A tyrosine on a β-strand, flanked by a phenylalanine and an isoleucine, marked the binding site on adhesion G-protein coupled receptor G4-like isoform X1 from Boreoeutheria. It offered a partner both an aromatic ring and a backbone available for hydrogen bonding. A nanobody directed at this site was varied step by step, with each variant made from the current lead and compared with it. All structures and binding outcomes described here were computed rather than measured.

The target sequence, possibly a single domain of the protein, was: MRSPKADPKLHELLHLYGKKVYTMKEHIICQKFYGLILMLSGTFLSDALSLKGKRLDFYGRADTYVSLTNTVPELSRFTACIDLVFVDDKSSDWMAFSYVGREDIDLGLAGDHQQLILYNLGRTFYIRYQLTPFQWHTICLIWDGVKGRLELFLNTERILVVMDQPQSLTPNGTLILGHFLKNWDSQVKSPLPGFAGSLYYFQLWDHVLENEDFMKCLGGNVVSWEEDVWLINKVIPTVDMRLRCCE

The starting nanobody was: QVQLVESGGGVVQPGRSLRLSCAASGFTFSYYDMGWYRQAPGKQRELVASINKDGSRTNYADSVKGRFTISRDNSKNTMYLQMNSLKPEDTAVYYCATGWVDYDEGDTDPHWGQGTQVTVSS

In silico complex, binder last:
């Protein structure tokens, strides 16, 4: 049985964070503030109520994911953003997040090191763009379903714009980070491999956000990294004082 | 340079059939999903049918289900739309489009063909 330290993808993640020098001051401030709040509430299990100051590390296993169900209403407009760092530069498919409304992926972000793959409301878009590994990227998807306008931003740069049929996001679906669940697609040669890297700060708004707001630490009003109670499967959230929205 | 060339449109009477073709070049056709869209005068462009890269999955708009069939031949870099039992409401310009954008070459939009006119009238 291989230890977690022997896992090649975990080793790459340790190299990423081992190459960065975190100041003890930054680490202590973020941990102490969060820990003080929990101690005052009288429950250490409330760490599962918030991902504030924490990232999710994934190393390609199909059984590791974080999910949220039954919190998304019908949306005619939305903005979904996520921070990710991709640490595996080998050619393999990955899924950063998906939202399954009924039996199809209604919304999802996937890819490999050569392209991004975007699932939006029954269509699949491929964007030939090579993500730089070992660097954080903020990716925002904007859907104006009244106009039928879809946009994808990498950091603040638009990398996709498409006009499509006006329609709304199906309510009450399952949001999944780091994995891909396909009930009706059970014959896929295996589920796509789990994400290999780190995910942080998934947010969902019920409106079109301006691109200058993507990098601000604005909590989502439909799904919030810090306010929602996430179901965590075989992932241990990790405090990271270098996260852009730790303060 | 990506090129998509639609053909096979024309004027037909209701209840007849047409077969549209989309010849693709300038990219690796077999790697990508493709779609047929249509736009009637004064209306927004709508998805008619889509097909995944190996042809194993297809989707159809409700208005054409059971009458239209999308297919592809990756050895010929060609996608098809068989349109049976045509109705006057099917009158539109039909476009093929990629679900693929080459951002490394400066594109931010999928490519569309020039379209082919289908007119169904008595």
């Amino acid at each position: 049985m291989r230890s977690p330290k022997a896992d090649p993808k975990l080793h790459e993640l340790l190299h990423l964070y081992g190459k960065k020098v975190y100041t003890m001051k930054e680490h202590i401030i973020c941990q102490k503030f969060y820990g003080l709040i929990l101690m005052l509430s009288g429950t250490f299990l409330s760490d599962a109520l918030s991902l504030k100051g924490k990232r999710l590390d994934f190393y390609g296993r199909a059984d590791t994911y974080v999910s949220l169900t039954n919190t998304v209403p019908e949306l005619s407009r939305f903005t979904a953003c996520i921070d990710l760092v991709f640490v595996d530069d080998k050619s393999s498919d990955w899924m950063a997040f998906s939202y399954v409304g009924r039996e199809d992926i209604d919304l999802g972000l996937a890819g490999d090191h050569q392209q991004l793959i975007l699932y939006n409301l029954g269509r699949t878009f491929y964007i030939r763009y090579q993500l730089t590994p070992f660097q954080w990227h903020t990716i925002c998807l904007i859907w104006d379903g009244v106009k039928g306008r879809l946009e994808l931003f990498l950091n603040t740069e638009r990398i996709l714009v498409v006009m499509d049929q006006p329609q709304s996001l199906t309510p009450n679906g399952t949001l999944i980070l780091g994995h891909f669940l396909k009930n009706w697609d059970s014959q896929v040669k295996s589920p796509l491999p789990g994400f290999a890297g780190s995910l942080y700060y998934f947010q969902l708004w019920d409106h079109v956000l301006e691109n200058e707001d993507f990098m601000k630490c604005l909590g989502g009003n439909v799904v919030s990294w810090e306010e929602d109670v996430w179901l965590i499967n075989k992932v241990i959230p990790t405090v990271d004082m270098r996260l852009r929205c730790c303060e | 340079q990506v090129q998509l060339v639609e053909s096979g449109g024309g004027v037909v009477q209701p209840g007849r059939s047409l077969r549209l073709s989309c010849a693709a070049s300038g990219f690796t056709f077999s790697y990508y999903d493709m779609g047929w869209y249509r736009q009637a005068p004064g209306k927004q462009r709508e998805l008619v049918a889509s097909i995944n890269k190996d042809g194993s999955r297809t989707n159809y708009a409700d208005s054409v289900k059971g009458r239209f069939t999308i297919s592809r031949d990756n050895s010929k870099n060609t996608m098809y739309l068989q349109m049976n039992s045509l109705k006057p409401e099917d009158t539109a310009v039909y476009y093929c489009a990629t679900g693929w954008v080459d951002y490394d070459e400066g594109d931010t939009d999928p490519h569309w063909g020039q379209g082919t006119q289908v007119t169904v009238s008595s």

Residues were numbered sequentially along each chain, not by an antibody scheme. In the starting model, the nanobody's third complementarity-determining region (CDR3) paired its backbone with target Tyr126 and Arg128 on one strand and with Val161 on another. CDR1 lay against target Tyr126, while framework residues Tyr37 and Leu47 met target Arg123.

The first variant combined D33I in CDR1 with G99V and W100Y in CDR3, and it underperformed the starting design in silico. All three original residues had engaged target Tyr126: Asp33 by hydrogen bonding and packing, Gly99 through its backbone, and Trp100 by packing. The variant removed a carboxylate, added a branched side chain and shrank an aromatic ring around that one tyrosine. It could not be placed reliably on the target, and no single substitution could be blamed.

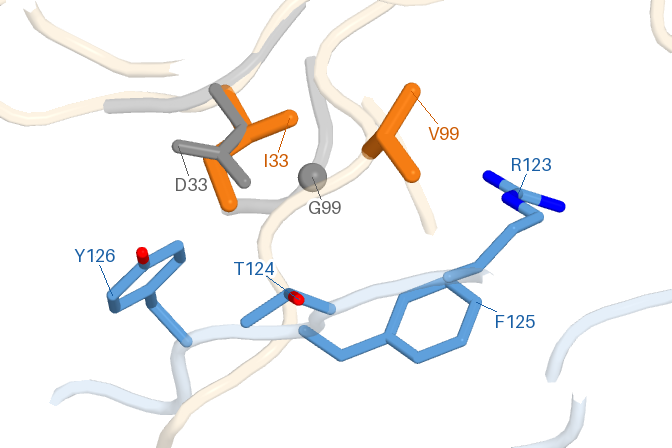
G99V and D33I, laid onto the earlier design's pose near target Arg123 to Tyr126, with old side chains in gray, new ones in orange and target residues in blue. Each close-up shows one of several predicted models, with close polar atoms joined by dashes; a bond that most other predictions lack is treated as absent in the text.

The CDR3 substitution P110W also underperformed the starting design. Binder Pro110 had rested against target Val162, a compact ring meeting a small hydrophobic side chain. With tryptophan there was no dependable model of the complex, which suggested that the large indole was difficult to accommodate.

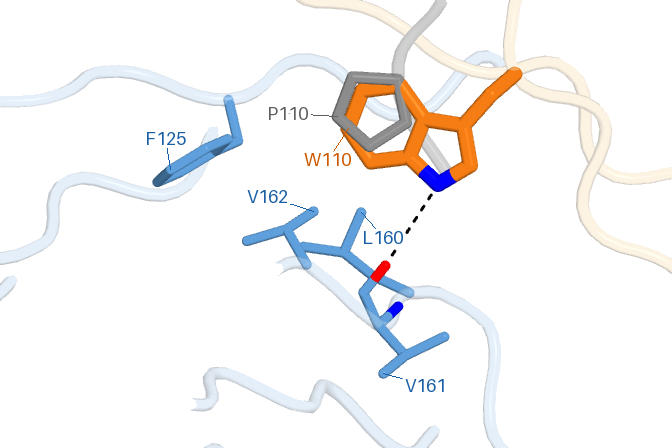
P110W beside target Phe125, Leu160, Val161 and Val162.

A variant carrying D33W, D102Q and P110F fell short of the starting design in silico. Binder Asp33 had bonded to target Tyr126, Asp102 had lain against target Arg128, and Pro110 had touched target Val162. The substitutions removed two negative charges near an arginine-bearing strand and introduced two bulky rings. The binding mode became uncertain, and the effects of charge and size could not be separated.

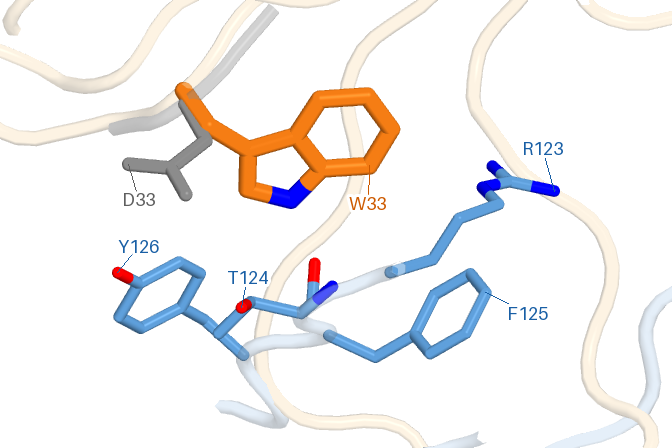
D33W, superimposed on the earlier design's pose, with target Arg123 to Tyr126.

With V101I in CDR3, the nanobody outperformed the starting design in silico. Binder Val101 had formed backbone hydrogen bonds with target Tyr126 and Arg128 while its side chain touched Leu160. Isoleucine kept these interactions and also reached target Phe125 and Ile127, so its extra carbon probably filled the hydrophobic surface between the strands more fully. Elsewhere, binder Tyr37 gained a hydrogen bond to the backbone of target Met163, and binder Asp102 lost its packing against Arg128. This variant became the current lead.

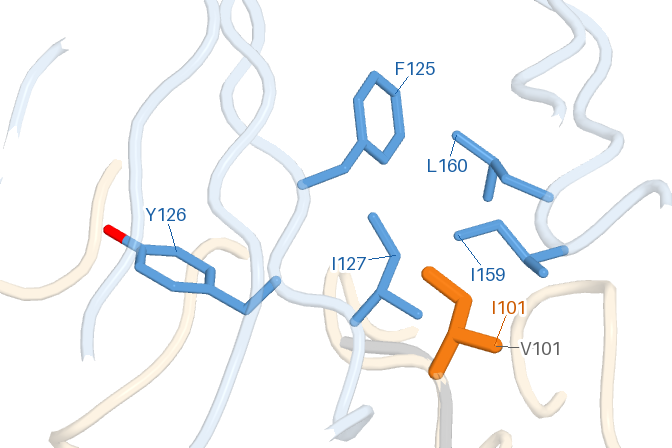
V101I among target Phe125, Tyr126, Ile127, Ile159 and Leu160.

P110W, now made on the Ile101 background, underperformed the current lead by a wide margin. The proline had still been in contact with target Val162, and its replacement again left the complex poorly defined. Fuller packing at position 101 evidently did not compensate for tryptophan here.

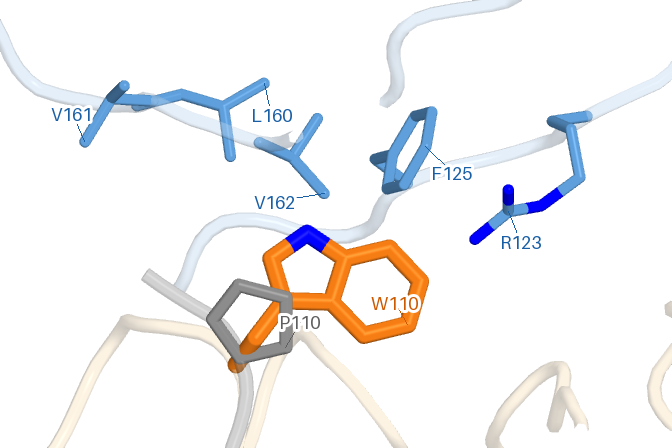
P110W, laid onto the earlier design's pose, near target Arg123, Phe125 and Leu160 to Val162.

The single substitution D33Y greatly underperformed in silico. In the current lead, binder Asp33 formed a hydrogen bond to the backbone of target Thr124, whereas the tyrosine variant had no reliable placement. A short polar side chain can approach a strand closely, and a long aromatic one may have crowded the same space.

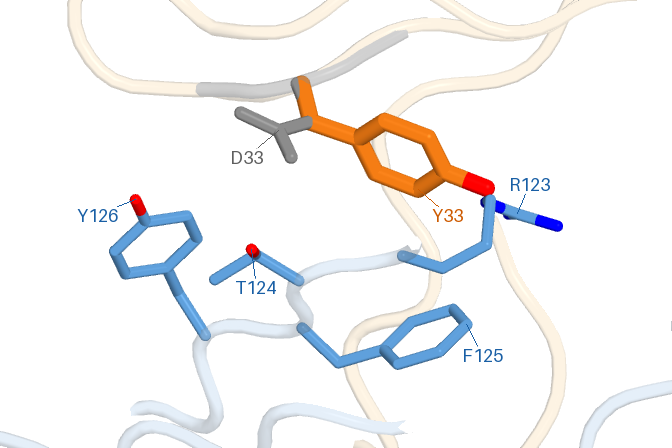
D33Y on the earlier design's pose, facing target Arg123, Thr124, Phe125 and Tyr126.

Three CDR3 substitutions, G99M, I101V and D104S, together outperformed the current lead in silico. Met99 kept the backbone bond that glycine had made with target Tyr126 and added a flexible, nonpolar side chain against Phe125. Position 101, returned to valine, gave up Phe125 but retained its backbone bonds and its contact with target Ile127 and Leu160. Ser104 preserved the backbone bond to target Arg128, although the packing and salt bridge that Asp104 had made there were lost.

The surroundings adjusted as well. Binder Asp102 regained contact with Arg128, and binder Tyr37 settled against target Met163 while losing its hydrogen bond to Arg123. Covering Phe125 with methionine was a plausible source of the gain, but none of the three substitutions was tested alone. All were carried forward in the new lead.

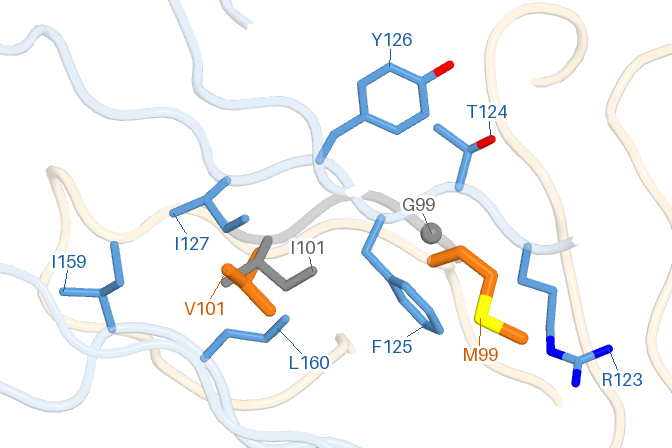
I101V and G99M with target Arg123 to Ile127, Ile159 and Leu160.

When P110W was introduced into this lead, the variant underperformed it severely. Once more, a proline seated on target Val162 gave way to a complex that could not be modelled with confidence. A loss on three backgrounds pointed to a local mismatch with tryptophan that depended little on the other CDR3 substitutions.

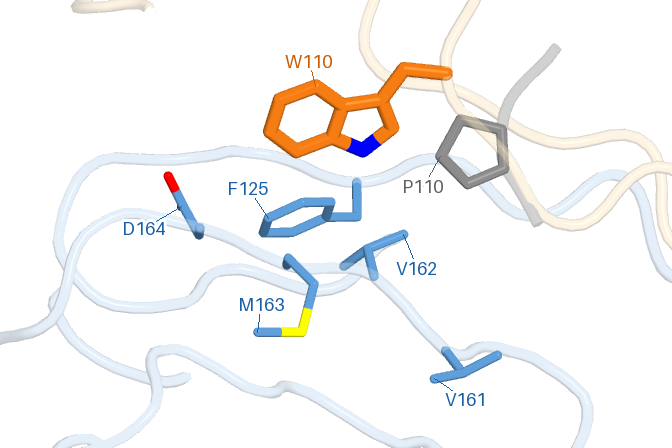
P110W alongside target Phe125 and Val161 to Asp164.

V101N outperformed the current lead in silico. Like valine, asparagine paired its backbone with target Tyr126 and Arg128 and touched Ile127. It gave up the contact with target Leu160 but formed a new hydrogen bond to the backbone of Ile159. A polar group can be worthwhile among hydrophobic residues when it finds a partner, and here the amide probably helped by tying one binder residue to both target strands. Asn101 was retained in the lead.

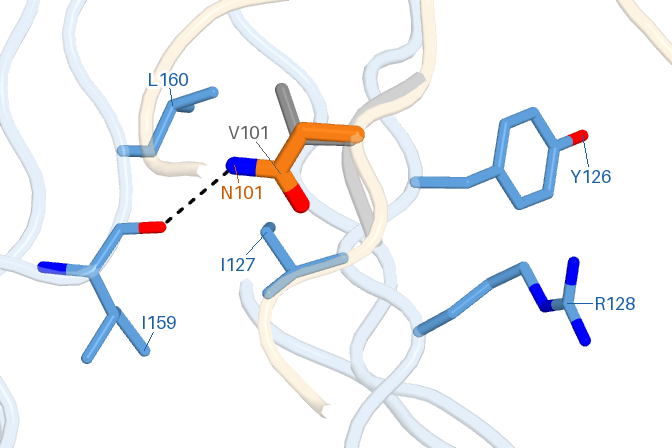
V101N with target Tyr126, Ile127, Arg128, Ile159 and Leu160.

D107N, also in CDR3, performed about the same as the current lead and was not kept. Both aspartate and asparagine only grazed target Ile159. With so little contact, exchanging a charged group for a neutral one of similar shape apparently mattered little.

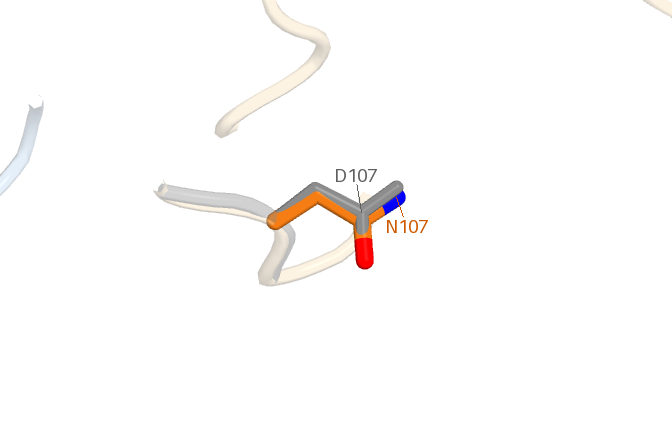
D107N, with no target residue close enough to be drawn.

At the neighbouring position, T108F underperformed markedly in silico. Binder Thr108 had packed against target Ile159 and made a backbone hydrogen bond with Val161, holding this part of CDR3 along the second strand. No trustworthy arrangement emerged for the phenylalanine variant. Backbone pairing requires a close approach, which the much larger ring may have prevented.

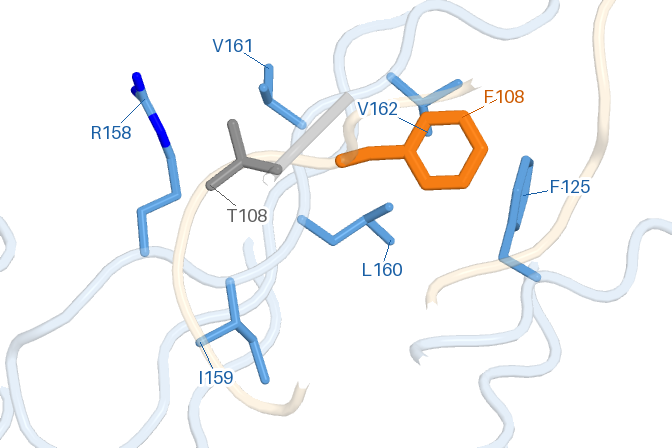
T108F, overlaid on the earlier design's pose, with target Phe125 and Arg158 to Val162.

P110F on its own came out roughly level with the current lead. Phenylalanine maintained the contact with target Val162 and extended to Phe125, while binder Met99 gained contact with target Arg123. The added packing brought no clear advantage, perhaps because it was offset by the loss of proline's rigidity. Position 110 could therefore accept an aromatic residue, and the earlier results with tryptophan more likely reflected the size or shape of the indole. Proline stayed in the lead.

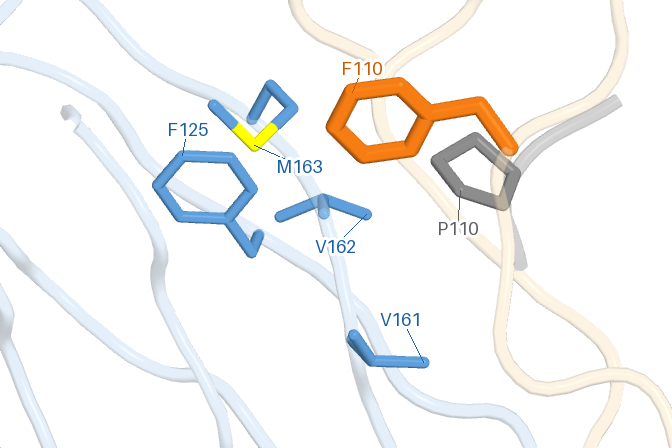
P110F next to target Phe125, Val161, Val162 and Met163.

A variant with three consecutive CDR1 substitutions, Y31F, Y32R and D33Y, fell far below the current lead in silico. Of the original residues, only Tyr32 had packed substantially against the target, at Tyr126. Binder Tyr31 merely brushed that ring, and Asp33 by now had only marginal contact with target Thr124. The variant's binding mode was unresolved. D33Y had already been harmful alone, so the loss could not be assigned simply to replacing Tyr32 with a charged residue.

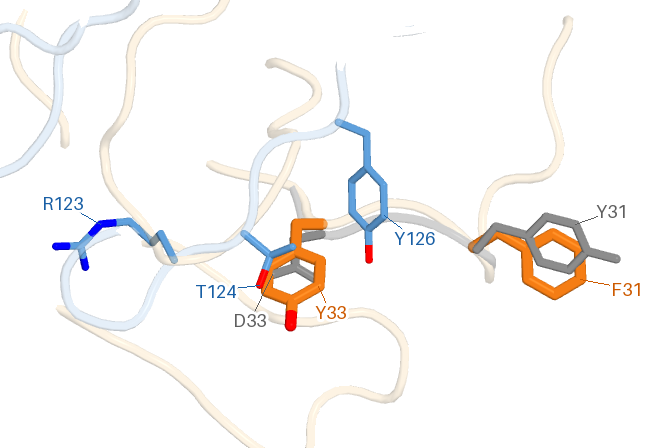
D33Y and Y31F, laid onto the earlier design's pose, near target Arg123, Thr124 and Tyr126.

Y32M alone also underperformed the current lead by a large margin. Binder Tyr32 had lain against target Tyr126, and with methionine in its place no convincing complex was obtained. Methionine is hydrophobic but lacks a flat, rigid face, so the result suggested that this contact depended on aromatic shape.

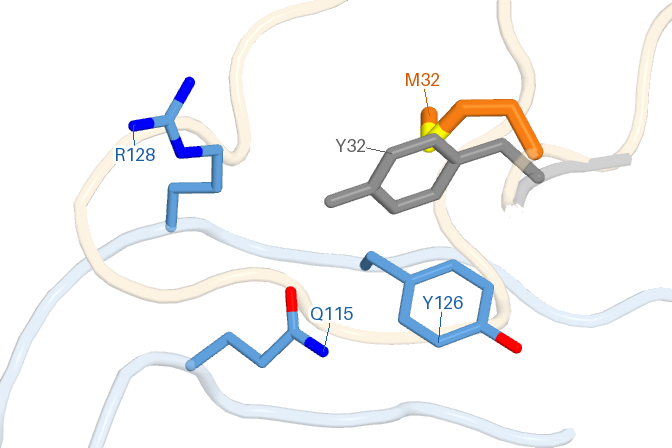
Y32M on the earlier design's pose, with target Gln115, Tyr126 and Arg128.

The combination of D33E, N101V and T108F heavily underperformed in silico. It lengthened the acidic side chain near target Thr124, removed the amide that had bonded to the backbone of target Ile159, and put a ring where binder Thr108 had met Ile159 and Val161. The new contacts could not be established. T108F had caused a large loss by itself and may have been sufficient here, leaving the contributions of the other two uncertain.

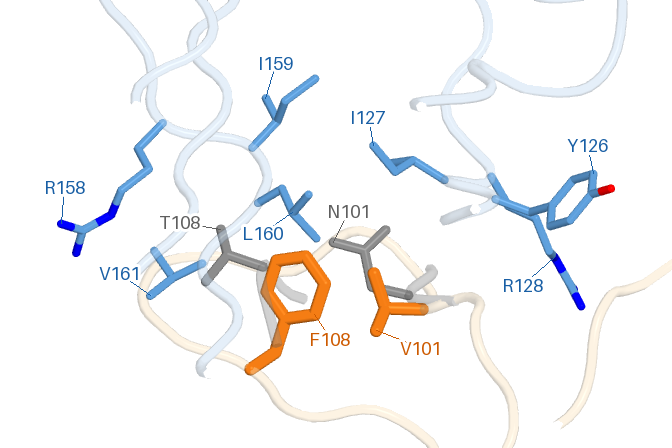
N101V and T108F with target Tyr126 to Arg128 and Arg158 to Val161.

In CDR2, R57H greatly underperformed the current lead. Binder Arg57 had only skimmed target Gly122 and Thr124, yet the histidine variant could not be positioned reliably. Histidine is shorter and usually uncharged, but the contacts did not explain so large an effect.

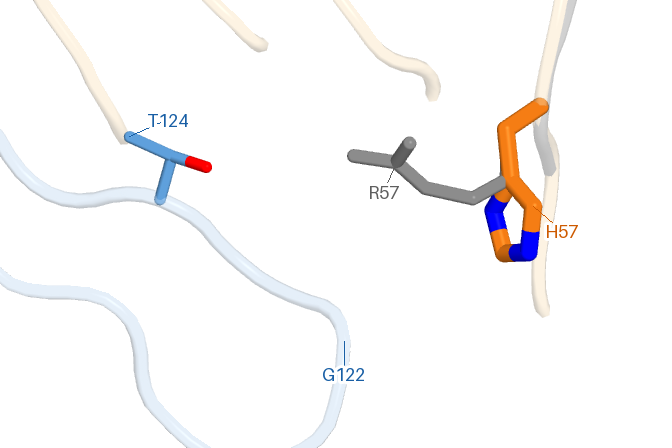
R57H, superimposed on the earlier design's pose, near target Gly122 and Thr124.

The best design overall was thus the lead established by V101N. It differed from the starting nanobody by G99M, V101N and D104S, far outperformed it in silico, and had a confidently predicted interface.

Its sequence was: QVQLVESGGGVVQPGRSLRLSCAASGFTFSYYDMGWYRQAPGKQRELVASINKDGSRTNYADSVKGRFTISRDNSKNTMYLQMNSLKPEDTAVYYCATMWNDYSEGDTDPHWGQGTQVTVSS

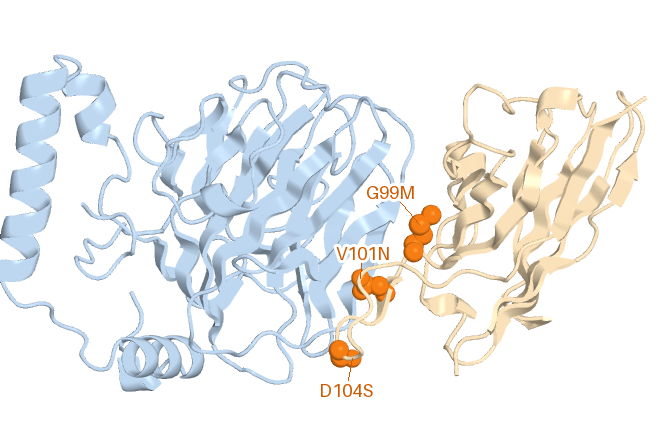
The whole final complex, with the target in pale blue, the binder in pale orange and the side chains that differ from the start as orange spheres.

Taken together, the predictions favored a binder whose CDR3 backbone paired with both target strands, through positions 99, 101, 103 and 104 at Tyr126 and Arg128, and through position 108 at Val161. At position 101, isoleucine and asparagine each improved on valine, in different backgrounds, apparently by fuller packing and by a hydrogen bond to the target backbone, respectively. A flexible hydrophobic residue at 99, over target Phe125, and a small polar one at 104 were favored as part of a combination.

Aromatic side chains supported this pairing in the best model. Binder Tyr32 and Trp100 met target Tyr126, while Tyr103 lay against target Tyr129 and Ile159 and bonded to Glu157. Binder Tyr37 and Leu47 covered target Met163 to Gln165, and Ser50 touched target Arg123. The predictions also favored keeping tyrosine at 32, aspartate at 33, arginine at 57 and the compact threonine at 108, with either proline or phenylalanine at 110. The clearest changes to avoid, for predicted binding, were methionine at 32, histidine at 57, a bulky aromatic residue at 33 or 108, and tryptophan at 110.